Reading the interface of a minibinder against autolytic lysozyme

The starting design is a 70-residue minibinder that meets its target, autolytic lysozyme, mainly through its two ends and the region where its third helix begins.

Target sequence: MLHGIDVSSFQSTSYDTDGLSFVFMKATEGRSYVNPRLTAQTKTGRDAGLVVGFYHFLWPGNLDDQADHFLQHAPDRPGDILAVDWENTSDGSHASNAEKDSFIRRLKHLRPHNRVMLYCNREFWLNVDRTSYAGDGLWIADYVTAGKPRIKAKWRIHQYSSQPHDKNVADFASKDALKEWAGG

Starting binder: MRGVPKSRFLAKLDRLAQSPKASPEAKRLFRRAYSRYSRMPGRYVTDSEVEALIQAAKANGVELEEDDFR

Co-folded model of the target and the binder:
């Protein structure tokens, strides 16, 4: 399994890349938020030769505005991966199943050369999701032994820890296999 | 992916509401935000919500950055 991290405005622009094969940067959230460290964090990952991905924290409603906002800031480069971060906001609201699925499909339509993944935690996958749609692959959060998320569905990335930062394993035989899947 | 832990966000708001450097208007802003988020069920505050607070604080003469909520 390959090791990677995901970073947002709360992580360094010069994060440690040793032993990593991939990194995801938060690009955007909702209709207007942009990670102020996005460009620098992206450069760090690319300079280290990592497979690079970008994620959008999806709010309920305004799906077209959110898609346009995300794609304005996520570089349009073959081989990069896109992800939809589907979880509760602070008031307990979240995008519906229909909103989450249509948002992924819209991204795939607008960026046909990029894989689009669904990110959610185990509670969301088991108890909120009703459609089993994860775009091109499931990125599951479950803080247990790396590579052993407590779900039955096929997954591509497992976020297994948030300490000291978000740590992931990807179910690919090699970095080249990941690159080939990503279209690079 | 998780935003700012709500406990950390609330602790910072409490300190800001008691700051002698903050105007009465800014202190009211921070007290209202504290009350609002303490009643919410989420364990985390999203990045856009933190940014909205930063902008509201700036409108009341208090300069904040996301790093202030680490």
């Amino acid at each position: 399994m390959l090791h990677g991290i995901d970073v947002s405005s709360f992580q360094s622009t010069s994060y440690d890349t040793d032993g990593l094969s991939f990194v995801f940067m938060k690009a955007t959230e909702g209709r207007s938020y942009v990670n102020p460290r996005l460009t620098a964090q992206t450069k760090t990952g690319r300079d280290a030769g990592l497979v690079v991905g970008f994620y959008h924290f999806l709010w309920p409603g305004n799906l077209d505005d959110q898609a346009d906002h995300f794609l304005q800031h996520a570089p349009d480069r073959p081989g990069d991966i896109l992800a939809v971060d589907w979880e509760n906001t602070s008031d307990g609201s979240h995008a519906s199943n229909a909103e989450k699925d249509s948002f992924i499909r819209r991204l795939k339509h607008l960026r046909p050369h990029n894989r689009v993944m669904l990110y959610c935690n185990r509670e969301f996958w088991l108890n909120v999701d009703r459609t089993s749609y994860a775009g091109d692959g499931l990125w599951i959060a479950d803080y247990v032994t790396a590579g052993k998320p407590r779900i039955k569905a096929k997954w591509r990335i497992h976020q297994y820890s948030s300490q000291p930062h978000d740590k992931n394993v990807a179910d690919f035989a090699s970095k080249d296999a990941l690159k080939e899947w990503a279209g690079g | 992916m998780r935003g700012v832990p709500k406990s950390r966000f609330l602790a910072k708001l409490d300190r800001l509401a008691q700051s002698p450097k903050a105007s009465p208007e800014a202190k009211r802003l921070f007290r209202r935000a504290y009350s609002r988020y303490s009643r919410m069920p989420g364990r985390y505050v999203t990045d856009s919500e933190v940014e909205a607070l930063i902008q509201a604080a700036k409108a009341n003469g208090v300069e904040l950055e996301e790093d202030d909520f680490r």

The binder's M1 nestles among the target's D6, Y55, D85, Y119 and W139. Binder residues 40 to 42 lie along the target loop carrying S90 and D91, the start of helix 3 faces the target's K26, E29 and Y33, and the tail runs past the target's F10 and R37. All structures and effects on binding described here are computed, not measured. Mutations always refer to the binder.

The first variant, M1G+P41N, ranks far worse than the start. Glycine makes backbone hydrogen bonds to the target's D6 and D166 but leaves the aromatic pocket unfilled, while asparagine only grazes the loop where proline touched the target's D91. The emptied pocket is the likelier cost, though the two mutations are not separated.

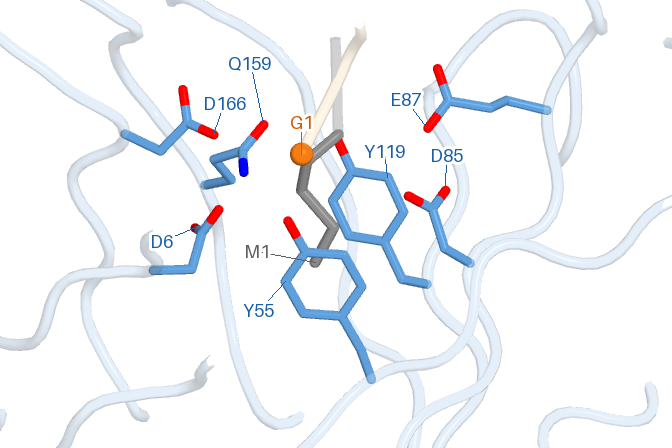
M1G near the target's D6, Y55, D85 and Y119, with the old side chain gray, the new one orange and target residues blue. Only one of the repeated predictions is pictured each time, with dashes for its possible hydrogen bonds; the text goes by what most predictions agree on, which may be fewer bonds.

E66V leaves predicted affinity about level, and the start remains the running best. Glutamate hydrogen-bonds to the target's S9 and Y33, whereas valine only leans on F10. Those bonds appear dispensable, perhaps because water serves an exposed carboxylate about as well.

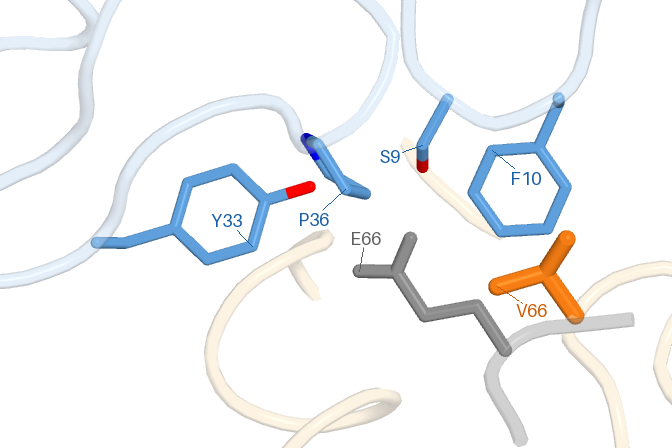
E66V with the target's S9, F10, Y33 and P36.

D47Y+E66R is far less likely to bind, by the model. It cannot be placed reliably, so there are no new contacts to read. Tyrosine forfeits the salt bridge to the target's K26 and arginine reverses a charge in the tail; either could matter.

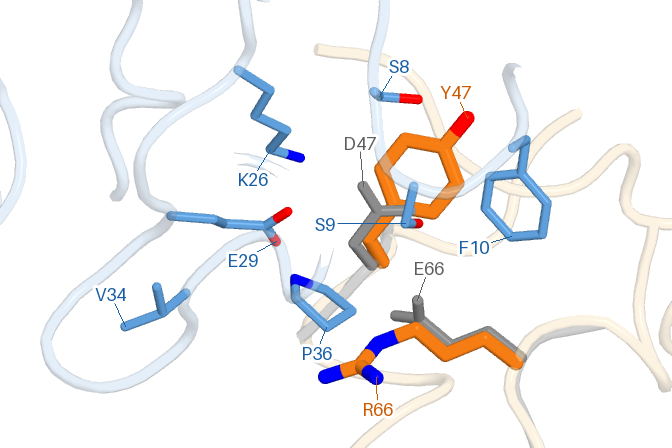
D47Y+E66R laid onto the earlier design's pose, near the target's S9, F10, K26 and E29.

M1I+Y37F+D47E ranks worse. Isoleucine touches the same pocket residues as methionine, and phenylalanine loses tyrosine's contact with the target's S90. Glutamate keeps the bridge to the target's K26 and adds hydrogen bonds to S8 and S9. With gains and losses mixed, no single mutation can be blamed.

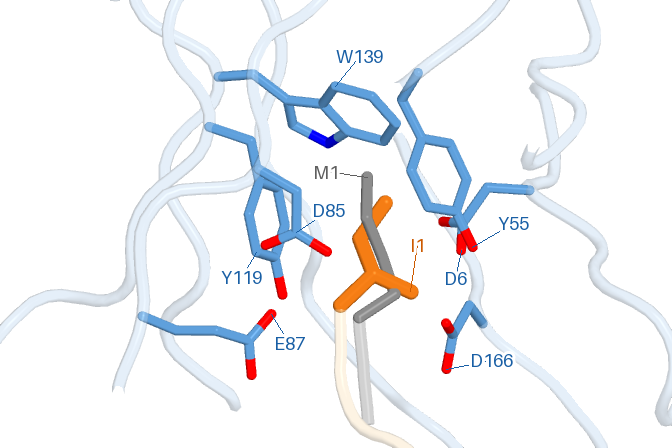
M1I among the target's D6, Y55, D85, Y119 and W139.

With D47W+E51D+E66R, predicted affinity falls sharply, and again no dependable pose emerges. An aromatic ring once more displaces the acid facing the target's K26, but arginine at 66 also recurs, and the acid beside the target's Y33 is shortened, so the cause stays ambiguous.

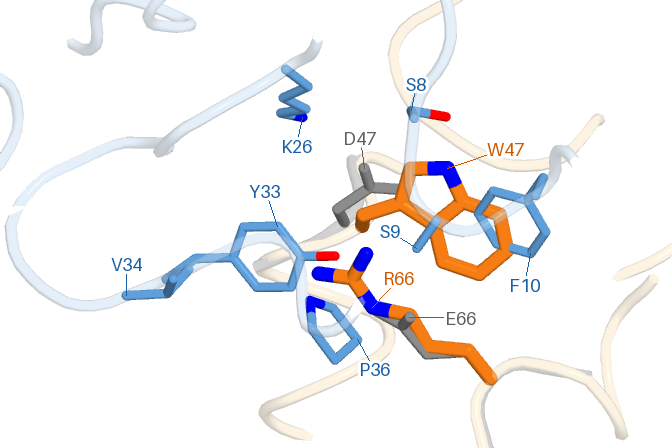
D47W+E66R laid onto the earlier design's pose, near the target's F10, K26, Y33 and P36.

R70Q ranks worse. Glutamine stays against the target's F10, hydrogen-bonds to its backbone and removes a positive charge from beside the target's R37. That all looks favorable, and apart from binder T46 slipping off the target's T89, the contacts offer no explanation.

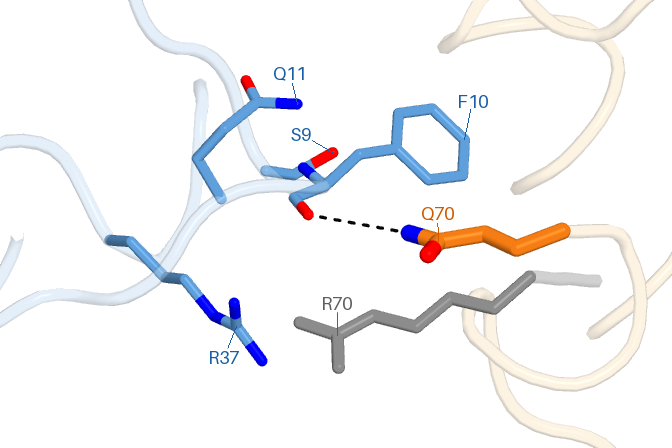
R70Q with the target's S9, F10, Q11 and R37.

D47E+E66V is more likely to bind, by the model, and becomes the running best. The extra methylene lets E47 hydrogen-bond to the target's S8 and S9 and rest against F10 while holding the K26 salt bridge, and its charge no longer crowds the target's E29. V66 touches the target's S9 and F10. Since E66V alone was neutral, glutamate is the probable source of the gain.

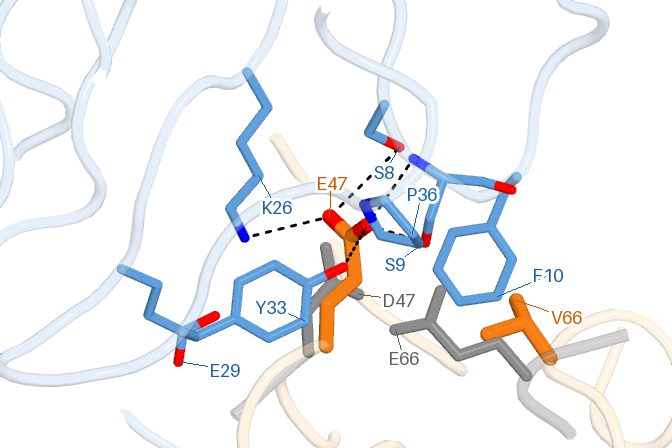
D47E+E66V with the target's S8, S9, F10, K26, E29 and Y33.

Predicted affinity falls with S48P. Proline still touches the target's E29 and Y33, but it has no amide hydrogen, and serine's backbone hydrogen bond to E29 disappears. The binder's E47 also loses its bonds to the target's S9, suggesting that the disturbance spreads.

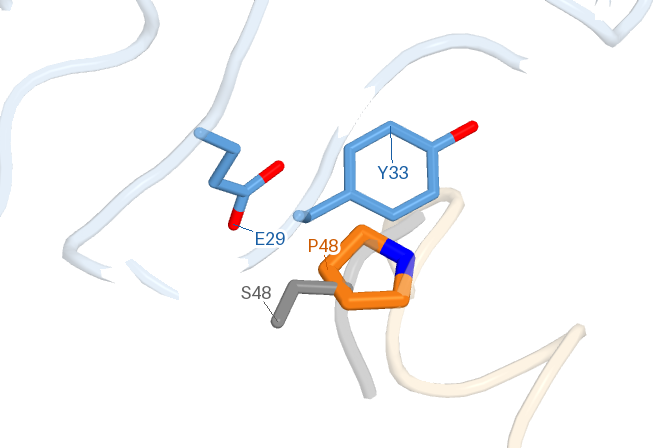
S48P beside the target's E29 and Y33.

Y44K+S48W+E51S also ranks worse. Tryptophan keeps the backbone bond to the target's E29 and reaches G30, S32 and W59, while contacts at binder positions 44 and 51 hardly change. Farther away, binder D67 loses its salt bridge to the target's R37. Touching more surface does not pay in this combination.

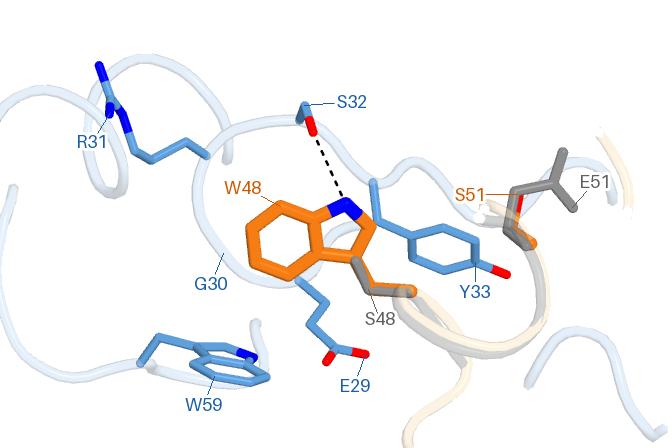
S48W+E51S near the target's E29, G30, S32, Y33 and W59.

V4S ranks about the same as the running best and is not kept. Valine rests on the target's F10 and serine merely brushes it, so this hydrophobic contact seems to contribute little.

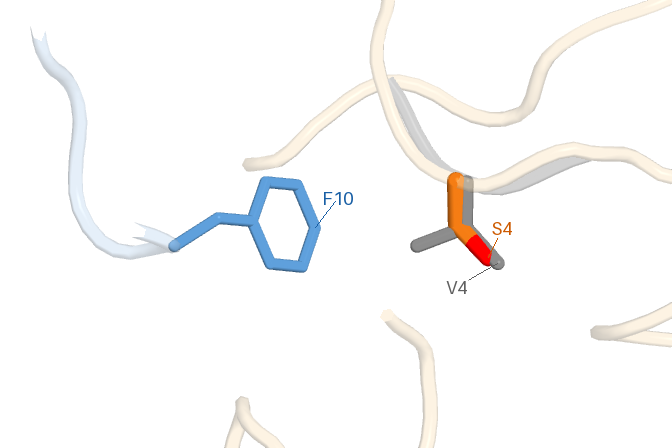
V4S beside the target's F10.

M40D+E49F+E51Q is much less likely to bind, by the model. Aspartate shifts position 40 from the target's S90 to D91, an acid beside an acid. Phenylalanine keeps contact with the target's W59 but cannot make glutamate's hydrogen bond to S90, while glutamine gains one to S9. Binder G42 loses its backbone pairing with the target's S90, and the bridge to R37 goes too. A disturbed grip on the S90 loop is a plausible cause, despite new bonds to it from binder T46.

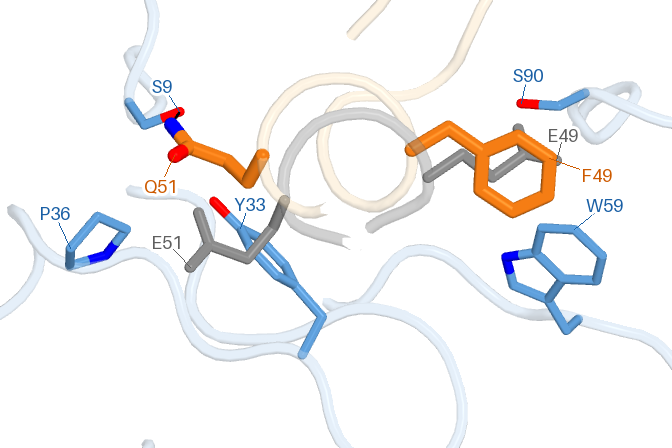
E49F+E51Q with the target's S9, Y33, W59 and S90.

S48G raises predicted affinity and becomes the running best. Glycine gives up serine's packing against the target's E29 and Y33 but retains the backbone bond to E29. No new contact explains the gain. Taken with proline and tryptophan, it suggests that this position wants a free amide and minimal bulk.

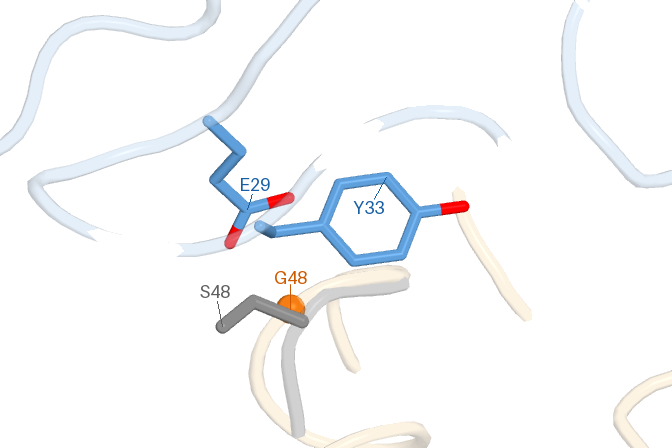
S48G beside the target's E29 and Y33.

E51G+I54V+R70Q ranks better, and all three mutations are carried forward. Glycine largely withdraws from the target's Y33, and position 54 has no lasting target contact either way. Glutamine keeps arginine's interactions with the target's F10 without putting a like charge near R37. Binder E49 gains a bond to the backbone of the target's S90, and T46 regains T89. The credit cannot be divided, particularly as R70Q alone ranked worse in the starting design.

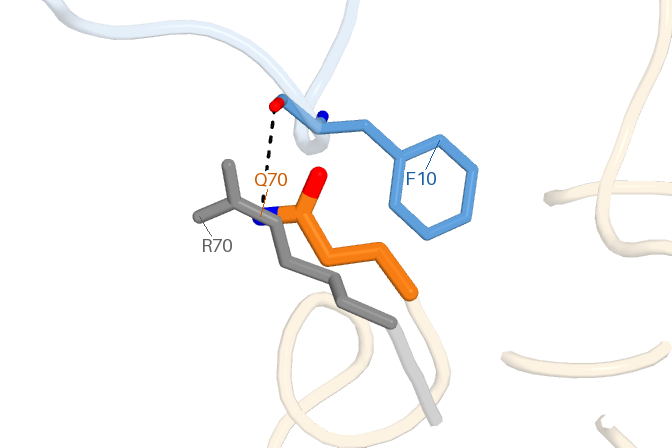
R70Q beside the target's F10.

Predicted affinity falls steeply with G48S+K58R+Q70R. Serine again presses on the target's E29 and Y33, position 58 stays off the interface, and arginine meets the target's F10 as glutamine did. Elsewhere, binder M1 loses its backbone bonds to the target's D85 and E87, and E49 its bond to the S90 backbone. The result fits a preference for glycine at 48 without isolating it.

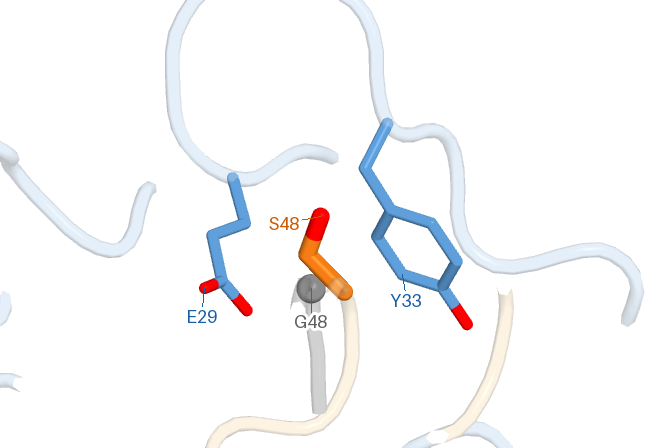
G48S beside the target's E29 and Y33.

E47Y+E49Q ranks far worse, with no trustworthy pose. It removes both the acid paired with the target's K26 and the acid bonded to S90. Every variant with an aromatic residue at 47 has now lost its pose, although each carried other mutations.

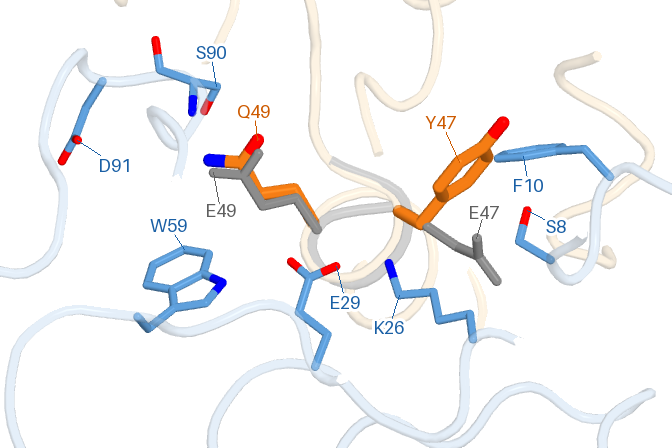
E47Y+E49Q laid onto the earlier design's pose, near the target's K26, E29, W59 and S90.

Y44H+D67S makes no appreciable difference to predicted affinity, and the running best stands. Position 44 only skims the target's S90 with either ring. Serine trades aspartate's salt bridge with the target's R37 for a hydrogen bond, so a neutral polar partner seems adequate there.

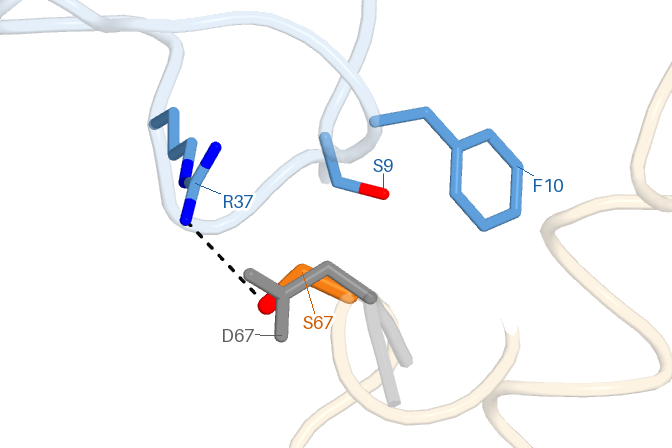
D67S with the target's S9, F10 and R37.

E47D is less likely to bind, by the model. Aspartate retains the bridge to the target's K26 and bonds to S9 and Y33, but no longer reaches S8 and brings its charge close to E29. Binder G48 also loses its backbone bond to the target's E29. Because this mutation stands alone, it shows that length matters here even when charge is conserved.

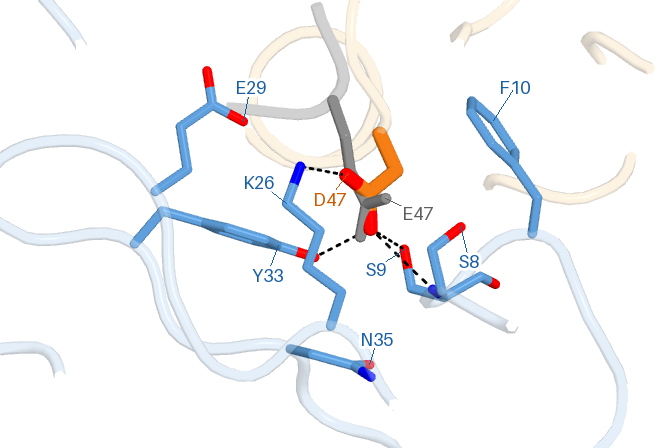
E47D with the target's S8, S9, K26, E29 and Y33.

The best design overall carries D47E+S48G+E51G+I54V+E66V+R70Q. It ranks far better than the start, and its interface is predicted with confidence.

Final binder: MRGVPKSRFLAKLDRLAQSPKASPEAKRLFRRAYSRYSRMPGRYVTEGEVGALVQAAKANGVELEVDDFQ

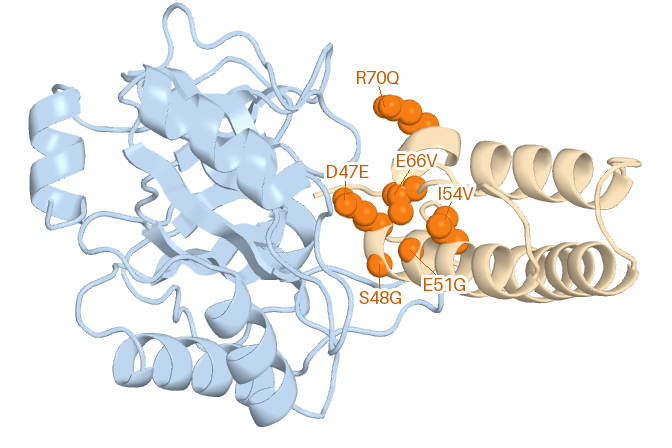
The final complex, with the target pale blue, the binder pale orange and side chains that differ from the start as orange spheres.

For this target, the predictions most clearly favor glutamate at binder position 47, long enough to join the target's K26 to S8 and S9 while staying clear of E29, followed by glycine at 48, offering its backbone to E29. On less direct evidence, they favor keeping methionine at position 1 in the aromatic pocket, and binder M40, G42 and E49 along the target's S90 loop. The periphery is more forgiving: valine serves at 66, serine is tolerated at 4 and 67, and glycine at 51 and glutamine at 70 are supported only as part of a group. The things to avoid are a shorter acid at 47, proline at 48 and, judging from combined mutations, aromatic rings at 47 to 49 or an emptied pocket around position 1.